# A nanobody against ribosomal protein uL18

How does a binder fit a surface where acids and bases sit side by side, with a few nonpolar side chains among them? Burying a charged group costs it its water, and a residue that attracts one neighbor may repel the next. This is the problem posed by a largely helical site on the bacterial large ribosomal subunit protein uL18, and the binder here is a nanobody.

Target sequence: MKLNKNKNIIKLLNKKNLPILKVFRSLTNIYSQVIDDKGKVLVSSNSLKLKNVSKNDQAVYVGNDIAEKCLNKKIKQVVFDRGSFRYIGRIKTLADSARSKGLKI

Starting nanobody: DVQLVESGGGLVQPGGSLRLSCAASGDISGINPMGWYRQAPGKQRELVATILSSGPKFYADSVKGRFTISRDNAKNTVYLQMNSLRPEDTAVYYCNADKDLPDGGVEEYWGQGTLVTVSS

Co-folded model of the target and the binder:
């Protein structure tokens, strides 16, 4: 994932070394990870067990699941990193679902 | 370890209803999600429904509107209310749960299964 070449926008927004919520999607699945400032994965979620569930509901599931896992580890705020994906569709749905569970993004 | 015990399966006519229960016991801290899978003869096991401990519910497209999953966290029990049953719902229904590990891994647990037969 090396397409974010223009500005250090994630670095600028993450001056307090908050964990980073990374999101990826494929044609059939959506994935998320929360990583610390050293690159360690703190929590993760994906839609692999939900392949006969609608793609929108897969995004809702992953958003709820990753937010709950964060809150259980006392991670209340993250910086969102969508990589090269646009902030629409399943990416937006995931983020909105995580916010609705109380994760500050 | 975690034990999952299903109950509530049986024989029912098309259009009928059944309610499945799955009780979790043992070292149940960190269990989330819980849910139901099914396997018909000669077919692969497939998700039916899953529920997060915080309440959100998710269904396979084939059962939306007919099945309802619910969870009683105090009893560590999940339920599957199955309405408007069809012959193609005939399967062994398995309770499933994940347990998050401290190192970021996940342990997966399965019940023994309960048979649901939908036949006239």
């Amino acid at each position: 994932m090396k397409l974010n070449k223009n500005k250090n926008i994630i670095k600028l927004l993450n001056k307090k070394n908050l964990p980073i919520l990374k999101v990826f999607r494929s044609l059939t699945n959506i994935y998320s990870q929360v990583i610390d400032d050293k690159g360690k994965v703190l929590v993760s979620s994906n839609s692999l067990k939900l392949k006969n569930v609608s793609k929108n509901d897969q995004a809702v599931y992953v958003g709820n699941d990753i937010a709950e896992k964060c809150l259980n580890k006392k991670i209340k705020q993250v910086v969102f990193d969508r990589g090269s994906f646009r902030y629409i569709g399943r990416i937006k749905t995931l983020a909105d679902s995580a916010r609705s569970k109380g994760l500050k993004i | 370890d975690v034990q999952l015990v299903e109950s509530g399966g049986g024989l029912v006519q098309p259009g009928g209803s059944l309610r499945l229960s799955c009780a979790a016991s043992g070292d149940i801290s960190g269990i989330n999600p819980m849910g139901w899978y099914r396997q018909a003869p000669g077919k692969q096991r497939e998700l039916v429904a899953t529920i997060l401990s915080s309440g959100p519910k998710f269904y396979a497209d084939s059962v939306k509107g007919r099945f309802t999953i619910s969870r009683d966290n105090a009893k560590n029990t999940v339920y599957l209310q199955m309405n408007s049953l069809r012959p193609e719902d005939t399967a062994v229904y398995y309770c499933n749960a994940d347990k998050d590990l401290p190192d970021g891994g996940v342990e997966e647990y399965w019940g023994q299964g309960t048979l649901v037969t939908v036949s006239s």

All structures and effects on affinity come from computation, and none from experiment. Residues are numbered sequentially along each chain, without an antibody numbering scheme. Each variant is made from the running best, initially the starting nanobody, and is compared with it.

## CDR2 and its surroundings on the helical face

The binder's Phe58, in CDR2, rests against the target's Asp57, Val60 and Tyr61. What does F58G do?

It is expected to reduce affinity sharply, and no reliable complex can be modelled. Glycine has no side chain, so it probably leaves the nonpolar patch uncovered while loosening the backbone. The starting design remains the running best.

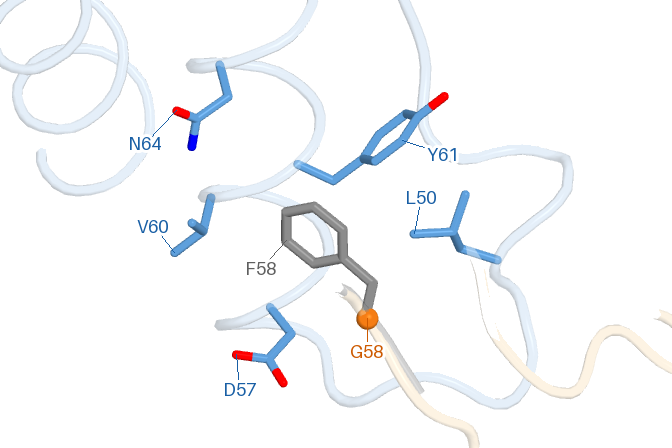
F58G is overlaid on the earlier pose near the target's Asp57, Val60 and Tyr61, with the old side chain gray, the new residue orange and target residues blue. These views use one predicted model apiece and draw its polar contacts as dashes; the text counts only contacts that most of the models share.

Nearby in CDR2, Pro56 lies against the target's Asn64. How does P56S fare?

This variant is expected to enhance affinity and becomes the running best. Ser56 hydrogen-bonds to the target's Asn64 and Lys101, which suggests that a small hydroxyl suits these polar neighbors better than proline's ring. Elsewhere, the binder's Leu52 gains contact with the target's Glu68, and Phe58 loses touch with the target's Asp57.

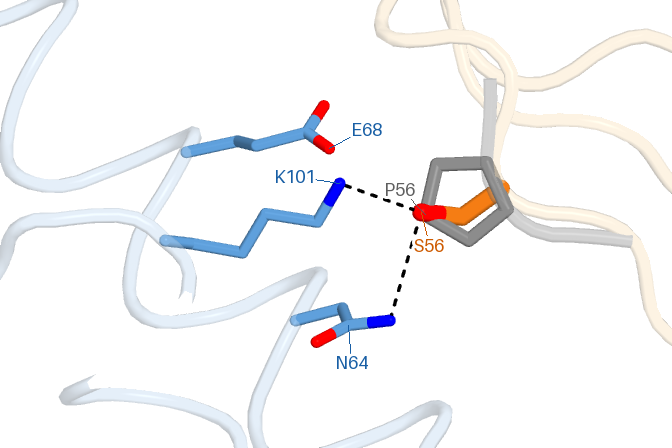
P56S is shown with the target's Asn64, Glu68 and Lys101.

In CDR1, Pro33 only grazes the target's Tyr61. What follows from P33Y?

A large drop in affinity is expected, with no dependable binding arrangement, so proline stays. Two aromatic rings can stack, but this space may not accommodate another bulky, rigid group.

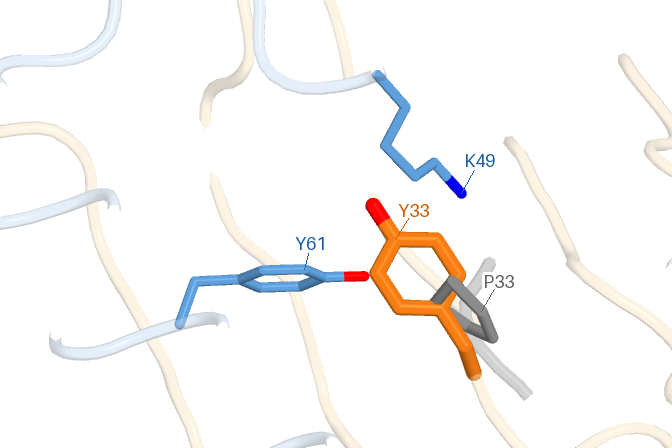
P33Y is shown with the target's Lys49 and Tyr61.

The binder's Ser54, in CDR2, hydrogen-bonds to the target's Glu68. What is the effect of S54H?

The substitution is expected to reduce affinity greatly and is dropped. The model cannot place this variant with confidence. Histidine can also donate a hydrogen bond, but its ring is probably too large for a spot where serine already reaches the carboxylate.

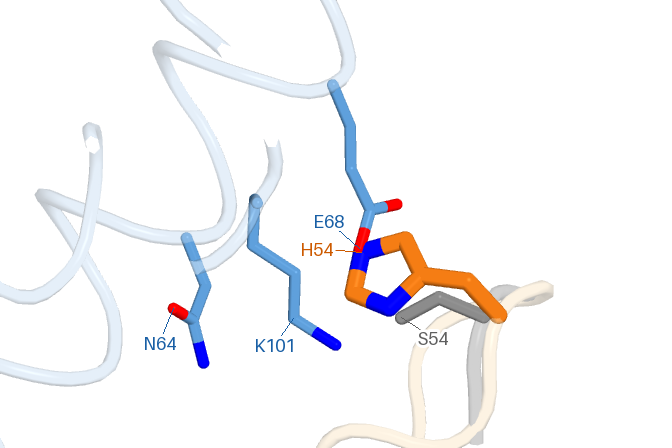
S54H is overlaid on the earlier pose beside the target's Asn64, Glu68 and Lys101.

Phe58 now contacts the target's Val60 and Tyr61. How does the interface respond to F58D?

Affinity is expected to fall steeply, and the docking becomes uncertain, so phenylalanine stays. Aspartate would replace a broad nonpolar surface with a charge that is costly to bury, and the target's nearby Asp57 may repel it.

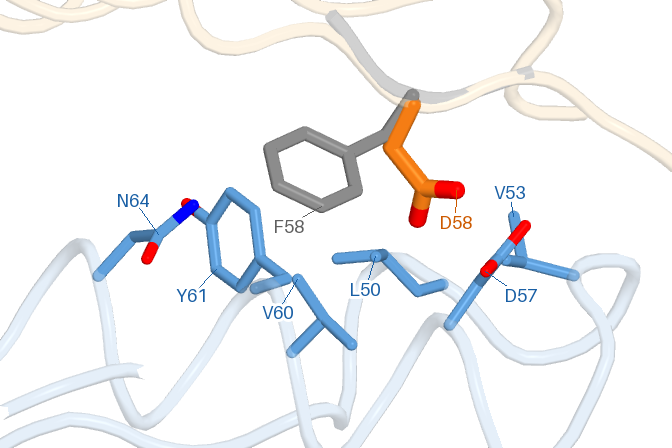
F58D is overlaid on the earlier pose near the target's Asp57, Val60 and Tyr61.

The binder's Ser56 bonds to both Asn64 and Lys101 of the target. What comes of adding a methyl group with S56T?

It is expected to reduce affinity, and serine is retained. Thr56 keeps the hydrogen bond to Lys101 but loses the one to Asn64. The branch probably restricts the hydroxyl so that it cannot serve both partners.

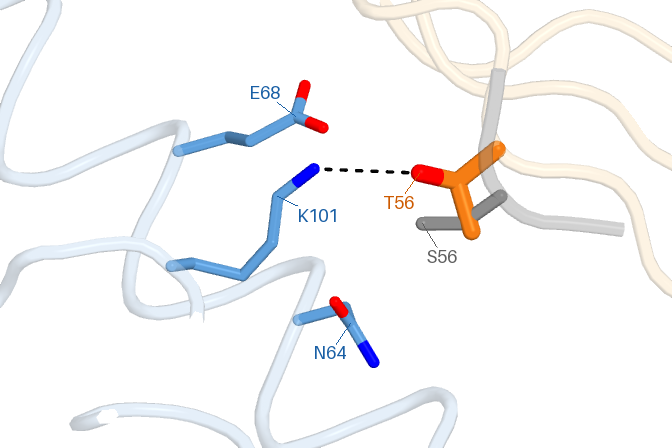
S56T is shown with the target's Asn64, Glu68 and Lys101.

Thr50, at the start of CDR2, sits against the target's Tyr61. What does T50D bring?

A severe loss of affinity is expected, and no credible complex emerges. Threonine can present a methyl group to the ring, whereas aspartate likely gives up water without gaining a charged partner. The running best still carries only P56S.

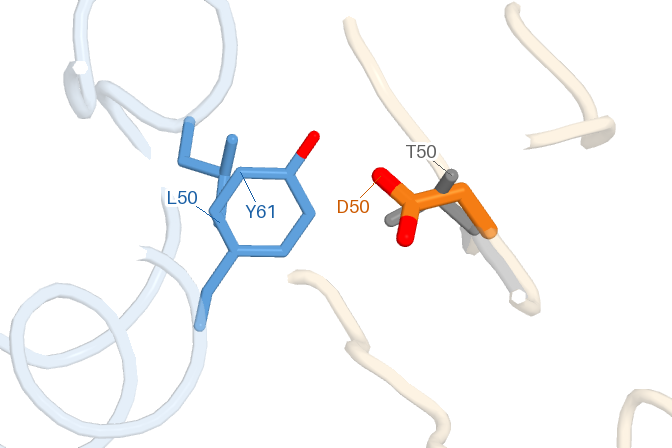
T50D is overlaid on the earlier pose beside the target's Leu50 and Tyr61.

## Contacts with the target's Lys49, Asn64 and Tyr61

Asn96, in CDR3, hydrogen-bonds to Lys49 in a target loop. How does N96I compare?

This variant is expected to reduce affinity markedly and is set aside, with its position on the target unresolved. Isoleucine cannot accept a hydrogen bond, and its branched hydrocarbon may crowd the lysine's charged tip.

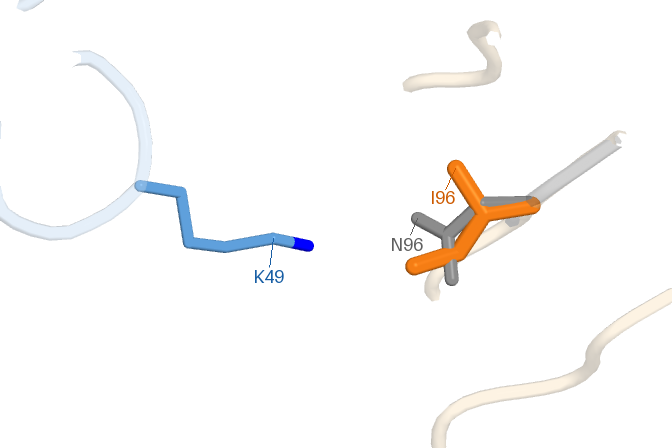
N96I is overlaid on the earlier pose beside the target's Lys49.

Back in CDR2, Ser56 links the target's Asn64 and Lys101. What happens with S56Y?

Much lower affinity is expected, and the model finds no convincing fit, so serine stays. Tyrosine retains a hydroxyl but carries it far from the backbone. Together with the threonine result, this suggests that the hydroxyl's exact placement matters.

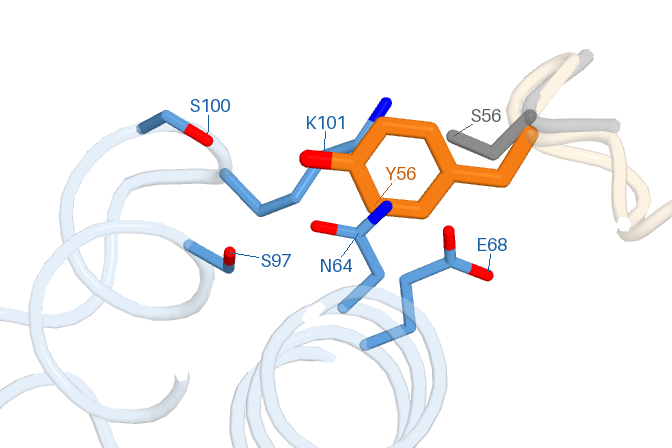
S56Y is overlaid on the earlier pose near the target's Asn64, Glu68, Ser97, Ser100 and Lys101.

Glu108, in CDR3, forms a salt bridge with the target's Lys49. Where does E108F lead?

It is expected to reduce affinity by a wide margin and is not kept. No trustworthy complex is obtained. An aromatic face can attract a cation, but here it seems a poor replacement for a carboxylate.

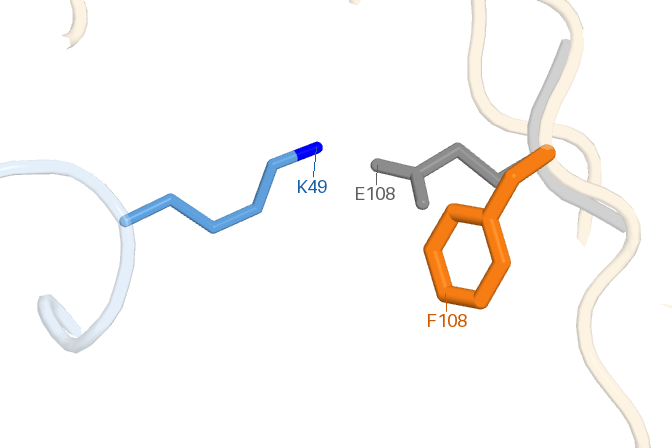
E108F is overlaid on the earlier pose beside the target's Lys49.

The ring of the binder's Phe58 covers the target's Val60 and Tyr61. What does adding a hydroxyl with F58Y do?

Small as it is, the substitution is expected to reduce affinity drastically, leaving the binding geometry uncertain. The hydroxyl may clash or be buried without a partner, though no contacts are available to confirm either. Phenylalanine stays, since the patch appears to need both its shape and its nonpolar character.

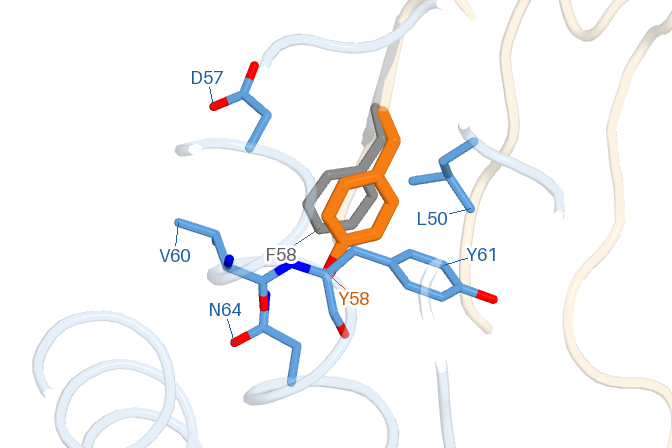
F58Y is overlaid on the earlier pose near the target's Leu50, Val60, Tyr61 and Asn64.

## CDR1 and the neighboring loops

Asn32, in CDR1, hydrogen-bonds to the target's Glu68. What is the result of N32H?

The variant is expected to enhance affinity and takes over as the running best. His32 hydrogen-bonds to the target's Asp65 and Glu68 and lies against Glu68 and Lys69. A ring with two nitrogens plausibly suits this stretch of helix because it reaches both acids while adding contact surface.

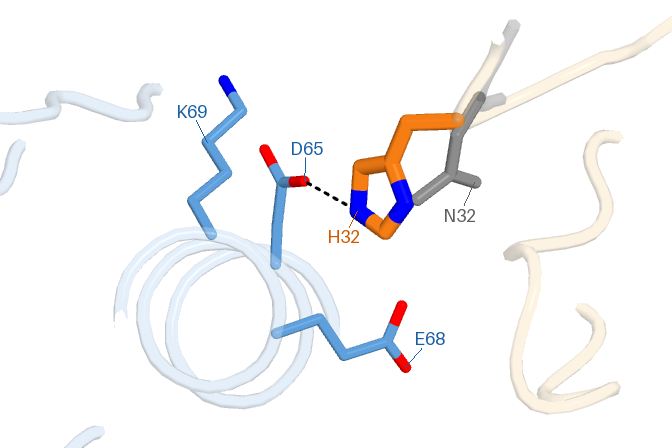
N32H is shown with the target's Asp65, Glu68 and Lys69.

Ile28 in CDR1 and Val106 in CDR3 make no lasting contact with the target, and Pro33 just brushes its Tyr61. How does I28T/P33E/V106T fare?

Together these substitutions are expected to enhance affinity, and all three enter the running best. Glu33 forms a salt bridge with the target's Lys49 and both hydrogen-bonds to and rests on Tyr61, although it sits near the like charge of Asp65. Thr28 stays clear of the target, and Thr106 skims its Lys69.

The surroundings shift as well. The binder's Asp61 gains contact with the target's Val53, Leu52 leaves the target's Tyr61, and Asn96 and Glu108 both release Lys49. Flexible Glu33 may be taking over the lysine in a space that did not suit tyrosine, but no variant isolates its contribution.

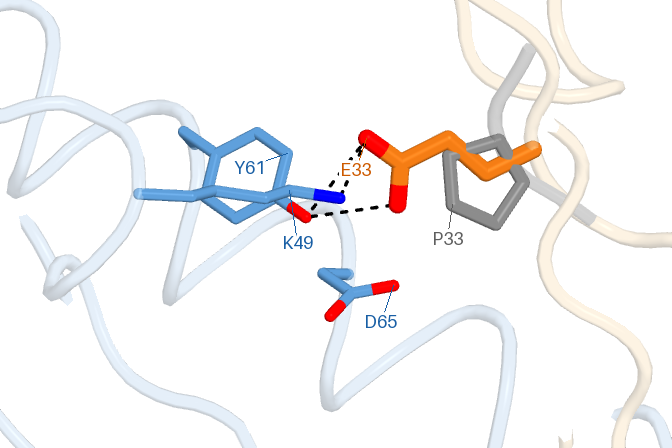
P33E is shown with the target's Lys49, Tyr61 and Asp65.

Ser29, also in CDR1, has no persistent target contact. What does S29F do?

It is expected to leave affinity about the same, so the running best stands. Phe29 finds no steady partner either, and the added ring presumably lies too far from the target to help.

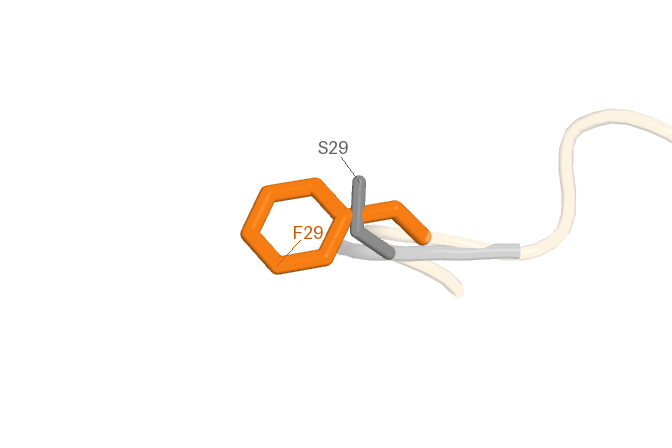
S29F is shown with no target residue close enough to draw.

The binder's His32 now bonds to the target's Asp65 and leans on Lys69. Leu52 lies along the target's Asn64, Asp65 and Glu68, and Phe58 covers Val60 and Tyr61. What is the outcome of H32Y/L52N/F58V?

The combination is expected to reduce affinity substantially and is discarded, with no reliable docked structure. Valine's smaller surface is a plausible cause, given the other results at position 58. Yet tyrosine may disrupt the hydrogen bond at 32, and asparagine may weaken packing at 52, so the blame cannot be assigned.

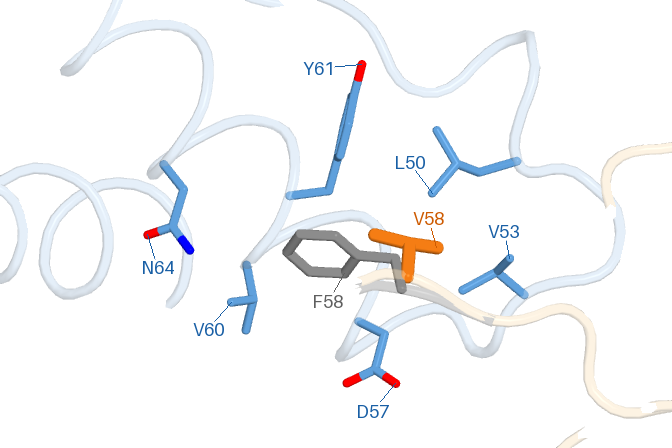
F58V is overlaid on the earlier pose near the target's Leu50, Val60 and Tyr61.

## CDR3 and the rim of the site

Asp100, in CDR3, began in a salt bridge with the target's Lys69 but now simply rests against it. How does D100Q fare?

This substitution is expected to enhance affinity and joins the running best. Gln100 still lies against Lys69, and it adds hydrogen bonds to that residue's backbone and to the target's Asn72. The longer amide can donate hydrogen bonds, as a carboxylate cannot, and there is probably little cost in removing a charge that is no longer paired.

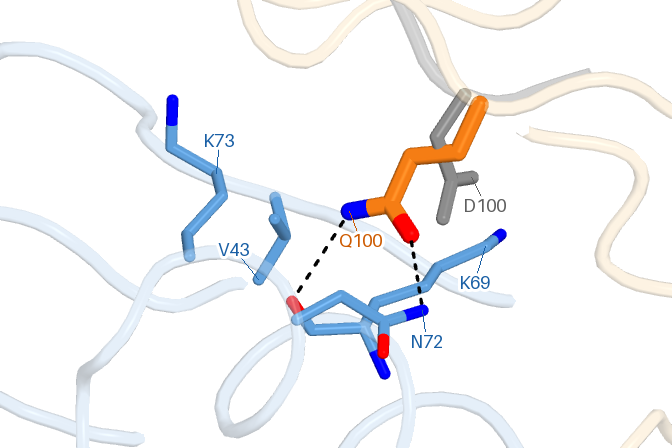
D100Q is shown with the target's Val43, Lys69, Asn72 and Lys73.

Pro102, further along CDR3, hydrogen-bonds through its backbone to the target's Lys73. What comes of P102E?

Affinity is expected to stay essentially level, and proline is kept. Glu102 preserves the backbone bond but forms no salt bridge. The contact apparently depends on the main chain, and merely placing an acid near a lysine adds little.

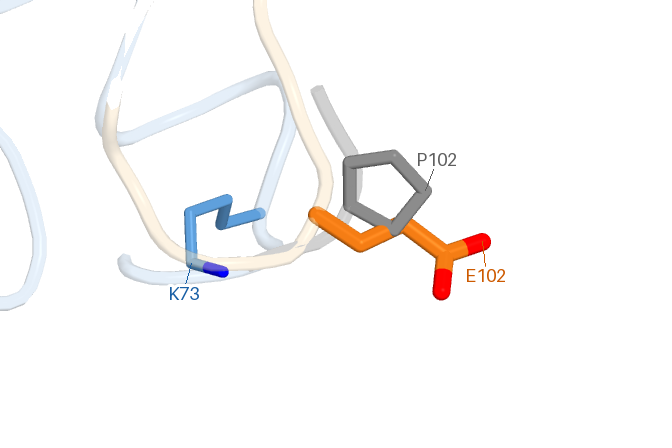
P102E is shown with the target's Lys73.

The binder's Tyr59, in CDR2, makes only glancing contact with the target's Val53. What is the effect of Y59D?

It is expected to reduce affinity, so tyrosine stays. Asp59 touches Val53 just as lightly, and the contacts therefore do not explain the loss. The ring may help support the nanobody's own structure.

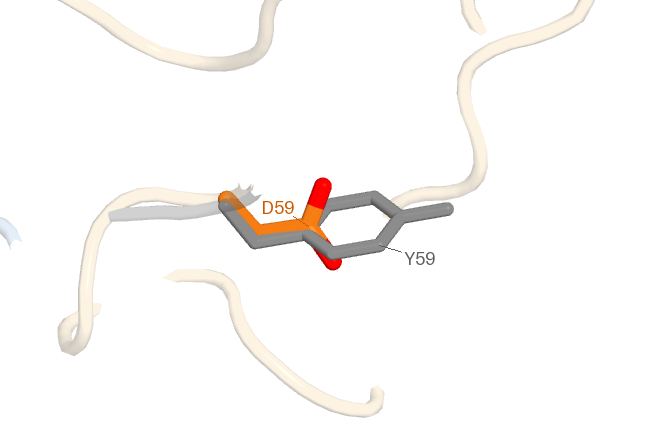
Y59D is shown with no target residue close enough to draw.

## The whole interface

The overall best design carries I28T/N32H/P33E/P56S/D100Q/V106T. It is expected to enhance affinity greatly over the starting nanobody, and its interface is modelled with confidence.

Final nanobody: DVQLVESGGGLVQPGGSLRLSCAASGDTSGIHEMGWYRQAPGKQRELVATILSSGSKFYADSVKGRFTISRDNAKNTVYLQMNSLRPEDTAVYYCNADKQLPDGGTEEYWGQGTLVTVSS

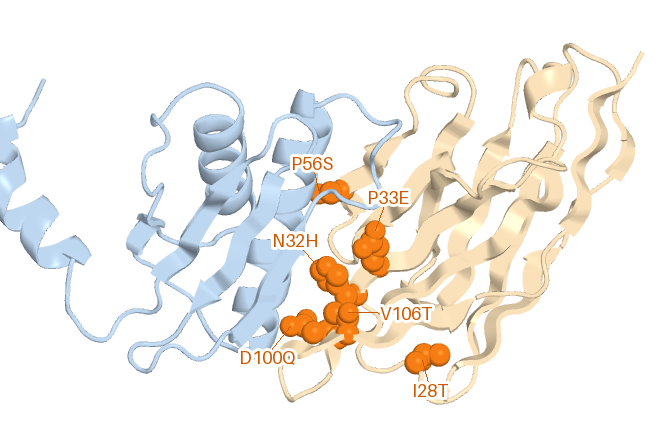
The final complex is shown with the target pale blue, the binder pale orange and the side chains that differ from the start as orange spheres.

What does this target want from a binder? The predictions favor a closely fitted, uncharged center, with the binder's Phe58 over the target's Val60 and Tyr61, Thr50 against Tyr61, and Leu52 along the helix. Beside it they favor small hydroxyls, with serines at binder positions 53 and 54 for the target's Glu68 and at 56 for Asn64 and Lys101. Further along, they favor longer hydrogen-bonding side chains: histidine at 32 for the target's Asp65, and glutamine at 100 for Asn72 and the Lys69 backbone.

The target's Lys49 is best served in these models by acidic partners, finally the binder's Asp98 and Glu33, the latter tested only alongside other substitutions. The framework holds the target loop from Leu50 to Ser54 through Glu46, Leu47 and Asp61, and its Lys64 pairs with the target's Asp57, though none of these four binder residues is varied.

The predictions disfavor replacing the binder's Phe58, even with tyrosine, and placing aspartate at 50 or 59. They also argue against enlarging the serines at 54 and 56, putting tyrosine at 33, or swapping Lys49's polar partners for nonpolar ones. Bulk or charge added at the rim without a definite partner is expected to gain little.